# Designing an antibody Fv against ribosomal protein uL30

The target is bacterial uL30, a protein of the large ribosomal subunit. The site lies mostly on its beta strands, where hydrophobic side chains sit among charged ones.

Target sequence: MGKKVLVIKQIRSGIGRPEKHKRILKSLGFRKLNQVRVVDDVPEIRGQINKIPHLVEILEEKEVD

Starting antibody Fv: VH: QVQLVQSGAEVKKPGASVKVSCKASGYTFTRYYMNWMRQAPGQGLEWMGWINAEDGKTTYADKFQGRVTFTLDTSISTAYMELSRLRSDDTAVYYCARGLIRYPEIGLHYWGQGTLVTVSS VL: DVVMTQSPLSLPVTLGQPASISCRSSQSLLEGDDVNFLHWYLQKPGQSPQLLIYLNFLRKSGVPDRFSGSGSGTDFTLKISRVEAEDVGVYYCMQSLEIPWTFGQGTKLEIK

Backbone model:
Amino acid sequence: MGKKVLVIKQIRSGIGRPEKHKRILKSLGFRKLNQVRVVDDVPEIRGQINKIPHLVEILEEKEVD
Amino acid sequence: QVQLVQSGAEVKKPGASVKVSCKASGYTFTRYYMNWMRQAPGQGLEWMGWINAEDGKTTYADKFQGRVTFTLDTSISTAYMELSRLRSDDTAVYYCARGLIRYPEIGLHYWGQGTLVTVSS
Amino acid sequence: DVVMTQSPLSLPVTLGQPASISCRSSQSLLEGDDVNFLHWYLQKPGQSPQLLIYLNFLRKSGVPDRFSGSGSGTDFTLKISRVEAEDVGVYYCMQSLEIPWTFGQGTKLEIK
Repeated sequence: MGKKVLVIKQIRSGIGRPEKHKRILKSLGFRKLNQVRVVDDVPEIRGQINKIPHLVEILEEKEVD
Repeated sequence: QVQLVQSGAEVKKPGASVKVSCKASGYTFTRYYMNWMRQAPGQGLEWMGWINAEDGKTTYADKFQGRVTFTLDTSISTAYMELSRLRSDDTAVYYCARGLIRYPEIGLHYWGQGTLVTVSS
Repeated sequence: DVVMTQSPLSLPVTLGQPASISCRSSQSLLEGDDVNFLHWYLQKPGQSPQLLIYLNFLRKSGVPDRFSGSGSGTDFTLKISRVEAEDVGVYYCMQSLEIPWTFGQGTKLEIK
């Protein structure tokens, strides 16, 4: 039984962006531009990513055993 | 699908230059970095640097700075590595490689077949 | 430069037995709380390197599940649960956190 994950990257800086967008970056665990994270592929996480598509890119969808 | 086909083996004398080509197919060439590595006979792998095919910007490992030049011909989806002032210790198999995605730090997924460059007097 | 040190450099293994290869980095490869910029390659005899594991634990598509990566920070292990004949070759770890990207020296796996 595999767990689904997303490999995500912050592709633009949060500096000068609305506080709502900075909070989403922080909640996804990003601390700096170009940081890569591996997060659970669940509706809540996808919803957060979809609110800031100009700041965060999904690089890969992967199943981990 | 994705293929990287390199130019054939070369034999060079010390002091010469060599230019290795890497022809890409199966993807949008200008959206990815192209990396270059080499492997001396019986030795490990050494990263030489990359070129971003989108804007042509290069990064060279310090060891090769001043001797290596990466270039592109986007009209034929081809990357080039030129190494000058060749020495006998530049004898190696040279590889081009592309990452899994357009951000190169996630691993080198697609490799060319390698090009043996032999430098001998 | 980040120095990558593999051990052992030579690894004779009996068919069907497990194998482990160690890779140690001179500085942490962990970014954030969960991502290590550490990758494993296999170079089979006469072939180009092929990616096995990226970001320490993600298996490249088509790589058998007998291959797994573990560890974090500065200490990493590639495990093969049951060695098969096609696993023969030289294994390399590579870091991609800091430029220049650097490889370990390689571990030659062979069937004894």

Binder residues carry the label VH or VL, and unlabelled residues belong to the target. Numbering is sequential along each chain and follows no antibody scheme. All structures here are computed, so every effect on binding is a prediction rather than a measurement. Each mutant is built on and compared with the current lead, initially the starting Fv.

## 1. VH R102->A and VL E31->D

VH R102, in CDR-H3, forms a salt bridge with target E57. VL E31, in CDR-L1, pairs with K32 and rests against Q35. In this binder, the two changes do not appreciably alter predicted binding, and neither is kept.

VL D31 preserves the K32 pairing, while the E57 bridge disappears. Nearby VH Y103 trades several contacts for a backbone hydrogen bond to K9. The arginine's bridge appears dispensable.

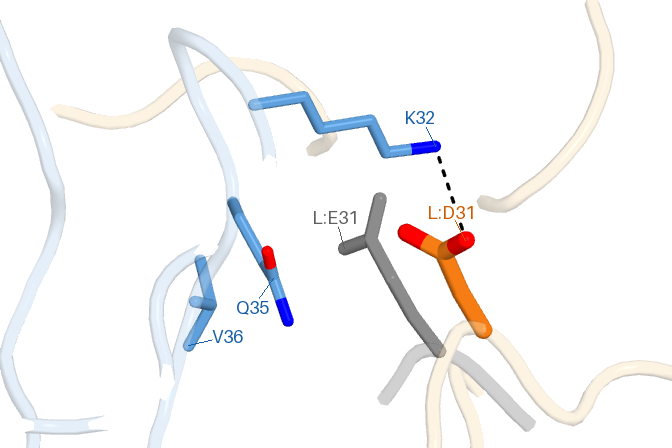
VL E31->D beside K32, Q35 and V36, with the old side chain gray, the new one orange and target residues blue. Dashes in these pictures mark polar contacts in a single prediction; the text counts only contacts that most of the models share.

## 2. VL V35->W and VL S61->D

VL V35, in CDR-L1, sits against target R37 and V38, while VL S61, in CDR-L2, only grazes K62. What this mutant does to predicted binding is reduce it sharply, so the current lead stands.

No reliable bound arrangement emerges. Tryptophan may be too large for the valine's space, but the aspartate could also contribute.

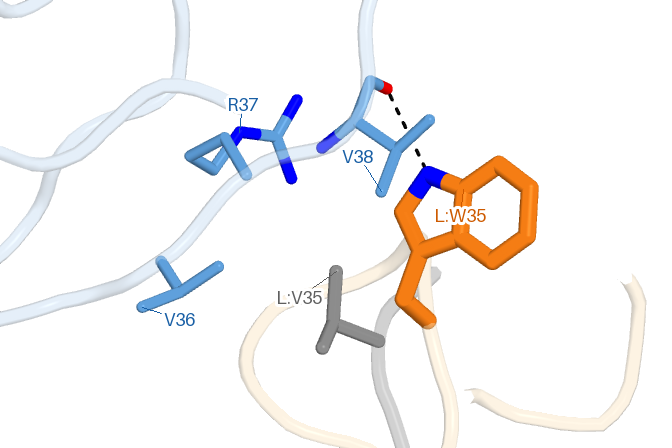
VL V35->W beside target V36, R37 and V38.

## 3. VH I101->T

VH I101, in CDR-H3, lies against target L59. Swapping in threonine is predicted to make the Fv a much stronger binder, and this mutant becomes the current lead.

Threonine keeps the L59 contact. Elsewhere, VL D33 gains a salt bridge to target R31, and VL E31 loses its bridge to K32. A smaller, more polar branched side chain may suit a partly exposed position, though the contacts do not explain so large a gain.

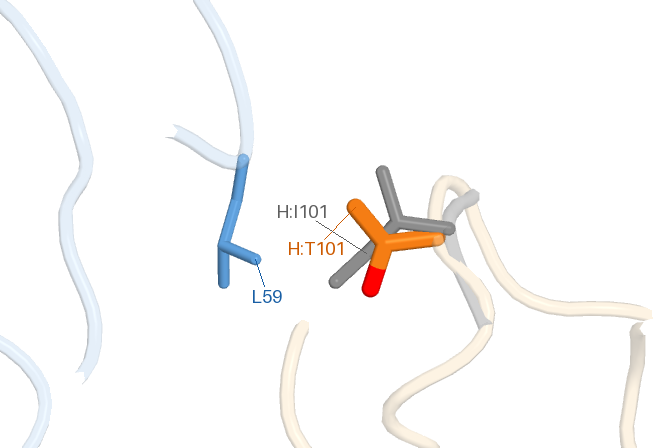
VH I101->T beside target L59.

## 4. VL V35->D, VL Y54->F and VL R59->K

VL V35 now touches target V36 and R37. Framework residue VL Y54 lies against E60 and hydrogen-bonds to it. VL R59, in CDR-L2, makes a backbone hydrogen bond to K62 and a salt bridge with target D65. Under these changes, modelled binding is far worse, and all are discarded.

The Fv cannot be placed with confidence. Burying a charge, removing a bonding hydroxyl and shortening a basic side chain are all plausible costs, but they cannot be separated here.

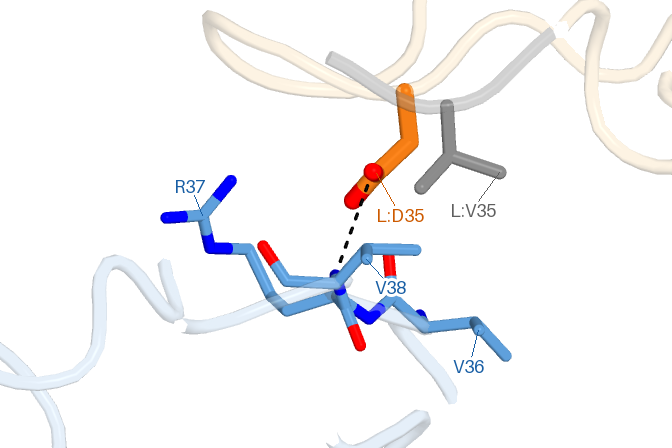
VL V35->D beside target V36, R37 and V38.

## 5. VH R102->W and VH Y103->E

VH R102 pairs with target E57. Its CDR-H3 neighbour VH Y103 lies across K9, E57 and L59 and hydrogen-bonds to E57. In this binder, the double change greatly reduces predicted binding, and it is dropped.

The bound geometry is uncertain. Glutamate removes an aromatic surface and may repel E57, while the bulky tryptophan could add its own penalty.

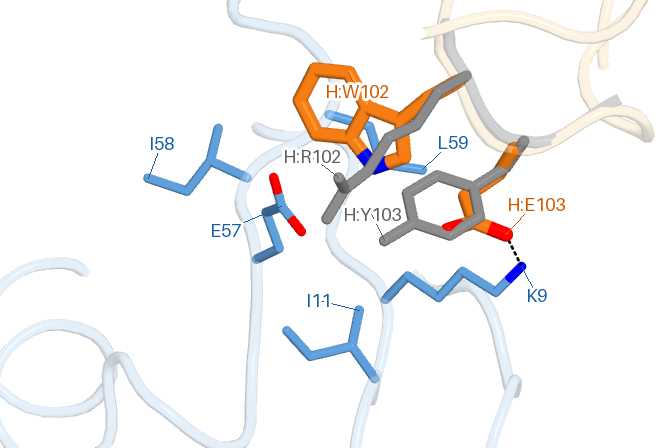
VH Y103->E and VH R102->W near target K9, I11, E57, I58 and L59.

## 6. VL D34->N and VL K60->R

VL D34, in CDR-L1, forms a salt bridge with target R37, and VL K60, in CDR-L2, just brushes K62. What this mutant does to computed binding is improve it, so both changes enter the current lead.

VL N34 rests against R37 and hydrogen-bonds to the V38 backbone. VL R60 stays marginal, and VL D33 loses its bridge to target R31. The neutral amide, which both donates and accepts hydrogen bonds, may suit this strand, although the pair alone cannot assign credit.

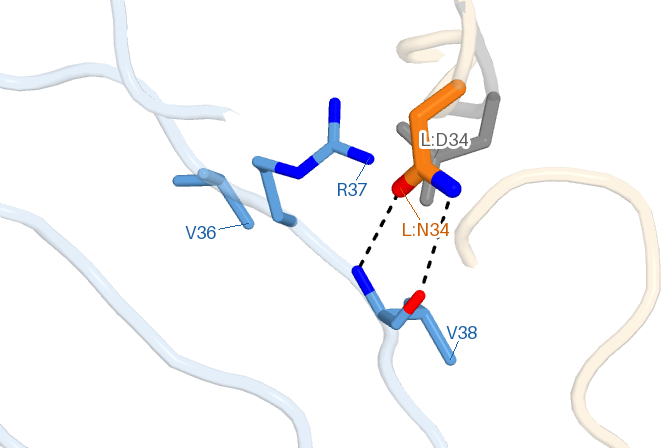
VL D34->N beside target V36, R37 and V38.

## 7. VL N34->D and VL Y54->F

VL N34 contacts target R37 and the V38 backbone, while VL Y54 touches and hydrogen-bonds to E60. Swapping in this pair is expected to leave a weaker binder, and the current lead is retained.

Aspartate restores the R37 salt bridge and keeps the backbone bond, and VL D33 again pairs with target R31. Phenylalanine lies against E60 and K62 but cannot make the hydrogen bond. Either change could be responsible, and added salt bridges evidently guarantee no gain.

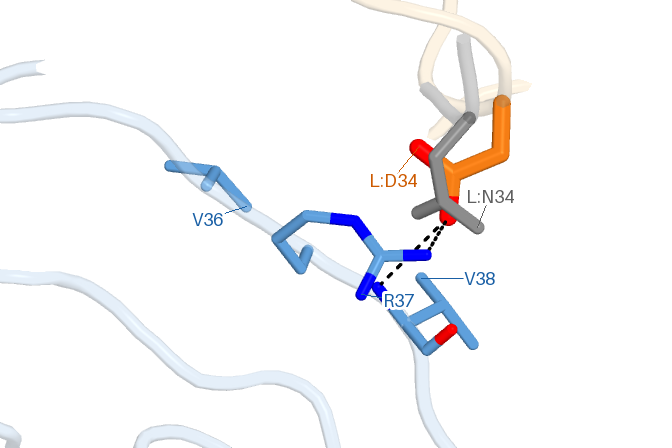
VL N34->D beside target V36, R37 and V38.

## 8. VH N52->D, VL R60->S and VL W101->Y

VH N52, in CDR-H2, and VL W101, in CDR-L3, have no consistent contact with the target. VL R60 only skims K62. Under these changes, predicted binding is better, and all three pass into the current lead.

The new residues are equally peripheral. However, VL Y54 and VL L58 now settle against K62, while VH R102 loses its bridge to E57 and VH Y103 its packing there. The benefit may come from a small shift in how the loops sit, and no single change can claim it.

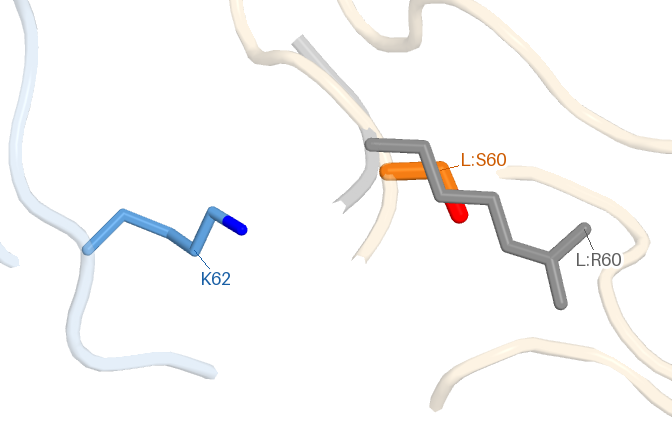
VL R60->S beside target K62.

## 9. VH T101->D

VH T101 rests on target L59. In this binder, aspartate strongly reduces modelled binding, so threonine stays.

VH D101 still touches L59 and gains a salt bridge with K9, but VH Y103 loses its packing against K9 and L59 and its hydrogen bond to E57. Mutant 1 tolerates similar losses, so they are probably not the whole explanation. Stripping water from a charge beside the hydrophobic L59 is a likely further cost.

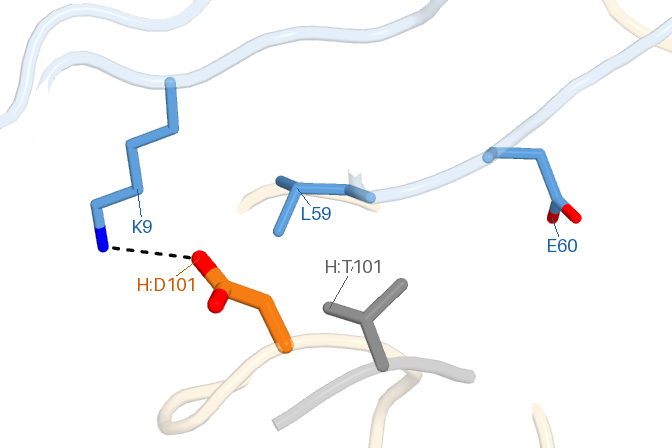
VH T101->D near target K9, L59 and E60.

## 10. VH Y103->R

VH Y103 covers target K9 and L59 and hydrogen-bonds to E57. What arginine does to predicted binding is reduce it severely, and the change is rejected.

VH R103 hardly reaches K9, and VH I106 loses contact with V36 and L59. The ring probably supports packing across this part of CDR-H3, which a flexible positive side chain near a lysine does poorly.

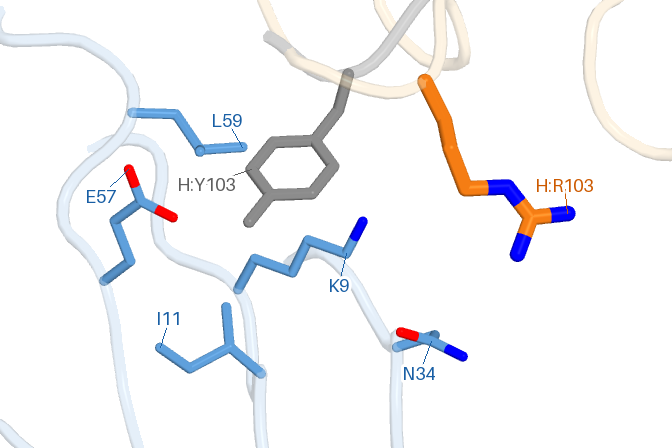
VH Y103->R near target K9, I11, N34, E57 and L59.

## 11. VH D52->N and VH R102->P

Neither VH D52 nor VH R102 steadily touches the target in the current lead. Swapping in asparagine and proline is predicted to leave about as good a binder, and the changes are not adopted.

Neither replacement engages the target. VH Y103 gains packing against E57, while VH T101 loses it against L59. Together with the earlier alanine, proline suggests that VH position 102 does not need arginine.

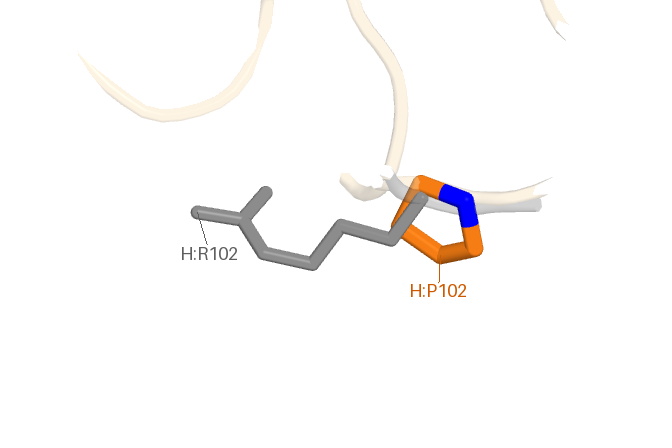
VH R102->P, with no target residue close enough to be drawn.

## 12. VH R31->S, VH I106->T and VL R59->K

VH R31, in CDR-H1, makes no lasting contact. VH I106, in CDR-H3, lies against target V36 and L59, and VL R59 bonds to K62 and target D65. Under these changes, computed binding is worse, so the current lead stands.

Threonine only grazes L59. Lysine keeps the backbone hydrogen bond to K62 but lacks the D65 bridge, and VL L58 comes away from K62. Lost hydrophobic packing and lost charge pairing are both reasonable explanations.

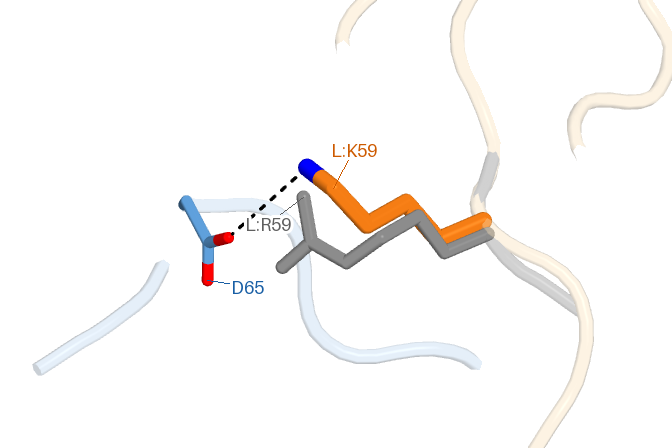
VL R59->K beside target D65.

## 13. VH E54->K

VH E54, in CDR-H2, has no stable partner on the target. In this binder, the charge reversal leaves predicted binding essentially unchanged, and it is not kept.

Lysine finds no partner either, although VH Y103 gains packing against E57. The position is probably too remote for its charge to matter.

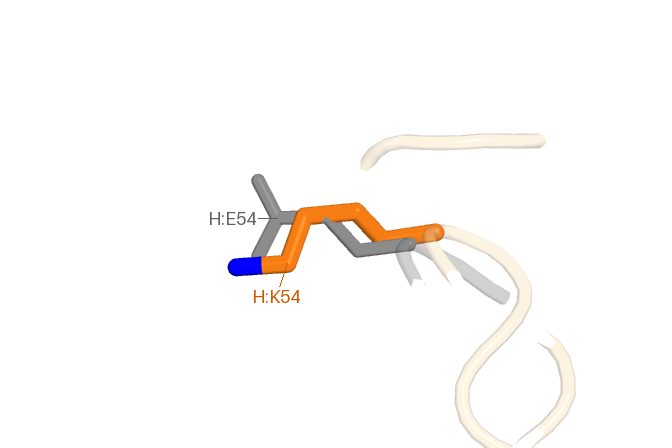
VH E54->K, with no target residue near enough to be shown.

## 14. VL N34->D

VL N34 lies against target R37 and hydrogen-bonds to the V38 backbone. What aspartate alone does to modelled binding is reduce it, so asparagine remains.

VL D34 forms the R37 salt bridge and keeps the backbone bond. However, VL G32 loses its backbone hydrogen bond to R37, and VL V35 loses contact with V38. This mutant isolates the preference for asparagine that mutants 6 and 7 suggest. The neutral amide seems to let the surrounding loop fit better.

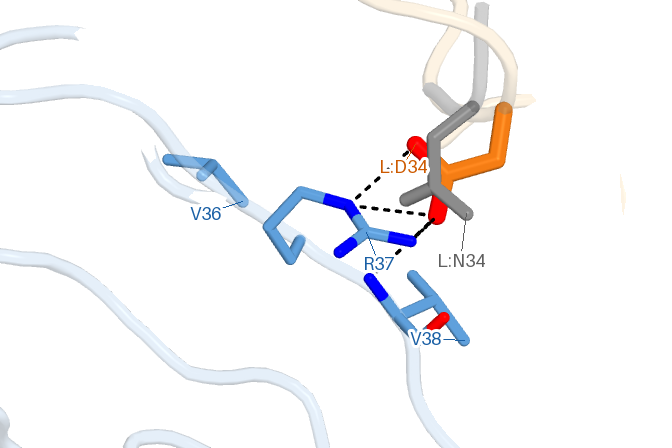
VL N34->D with target V36, R37 and V38.

## 15. VH E105->F

VH E105, in CDR-H3, forms a salt bridge with target K9. Swapping in phenylalanine is expected to leave a far weaker binder, and glutamate is retained.

The ring finds no steady contact. VL G32 also loses its bond to R37, which now pairs with VL D33. The K9 bridge is probably an important anchor that hydrophobic bulk cannot replace.

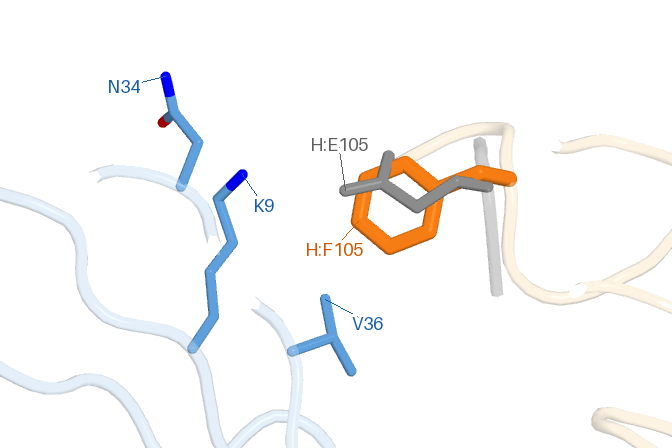
VH E105->F near target K9, N34 and V36.

## 16. VL E31->V and VL N34->Y

VL E31 touches target Q35 and hydrogen-bonds to the V36 backbone. VL N34 does the same with R37 and the V38 backbone. Under these changes, predicted binding is much worse, and both are discarded.

There is no dependable model of the complex. Valine's side chain cannot hydrogen-bond, and tyrosine may be too long to stand in for asparagine, so CDR-L1 plausibly loses two holds on the strand.

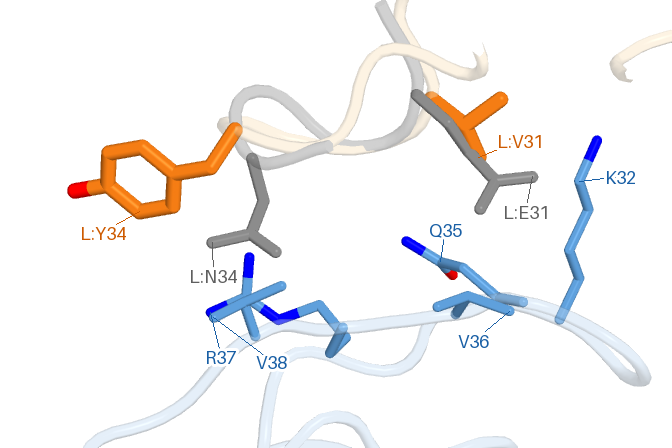
VL N34->Y and VL E31->V near target K32, Q35, V36, R37 and V38.

## 17. VH E105->W and VL N34->F

VH E105 pairs with target K9, while VL N34 contacts R37 and the V38 backbone. In this binder, the two aromatic residues sharply reduce computed binding, and neither is carried forward.

The placement of the Fv is too uncertain to give contacts. Losing the K9 bridge may be enough, as mutant 15 suggests, so the share due to VL F34 is unknown.

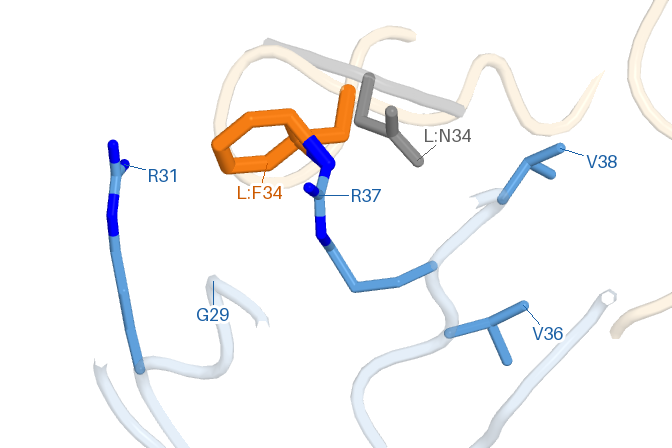
VL N34->F near target G29, R31, V36, R37 and V38.

## The final design and what the target wants

The best design overall is mutant 8, which is predicted to bind far better than the start and has a confidently modelled interface. It carries VH N52->D, VH I101->T, VL D34->N, VL K60->S (by way of arginine) and VL W101->Y.

Final sequence: VH: QVQLVQSGAEVKKPGASVKVSCKASGYTFTRYYMNWMRQAPGQGLEWMGWIDAEDGKTTYADKFQGRVTFTLDTSISTAYMELSRLRSDDTAVYYCARGLTRYPEIGLHYWGQGTLVTVSS VL: DVVMTQSPLSLPVTLGQPASISCRSSQSLLEGDNVNFLHWYLQKPGQSPQLLIYLNFLRSSGVPDRFSGSGSGTDFTLKISRVEAEDVGVYYCMQSLEIPYTFGQGTKLEIK

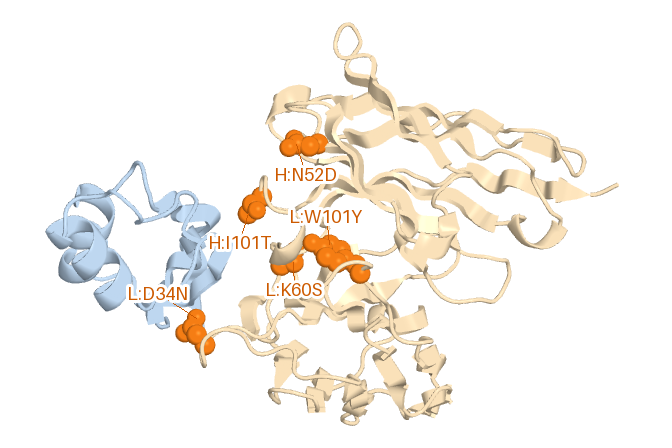
The whole final complex, with the target pale blue, the binder pale orange and side chains that differ from the start as orange spheres.

In CDR-H3, the predictions favor threonine at VH 101 beside target L59, tyrosine at VH 103 across K9 and L59, and glutamate at VH 105 paired with K9. Single changes support all three. A hydrophobic side chain at VH 106, against V36 and L59, also looks useful, though it is tested only in combination.

In CDR-L1, they favor neutral asparagine at VL 34, bonded to the V38 backbone. Combined changes suggest keeping an acidic hydrogen-bonding residue at VL 31 and a compact hydrophobic one at VL 35, along with VL Y54 for target E60 and VL R59 for target D65. VH L100, VL F37, VL F57 and VL L58 supply further packing but are untested.

VH 54 and VH 102 appear more tolerant. The predictions argue against aspartate at VH 101 or VL 34, even though each makes a salt bridge, and against charged residues at VH 103 or aromatic ones at VH 105. Less certainly, they also favor keeping large rings out of VL 34 and VL 35, where the loop lies close along the target strand.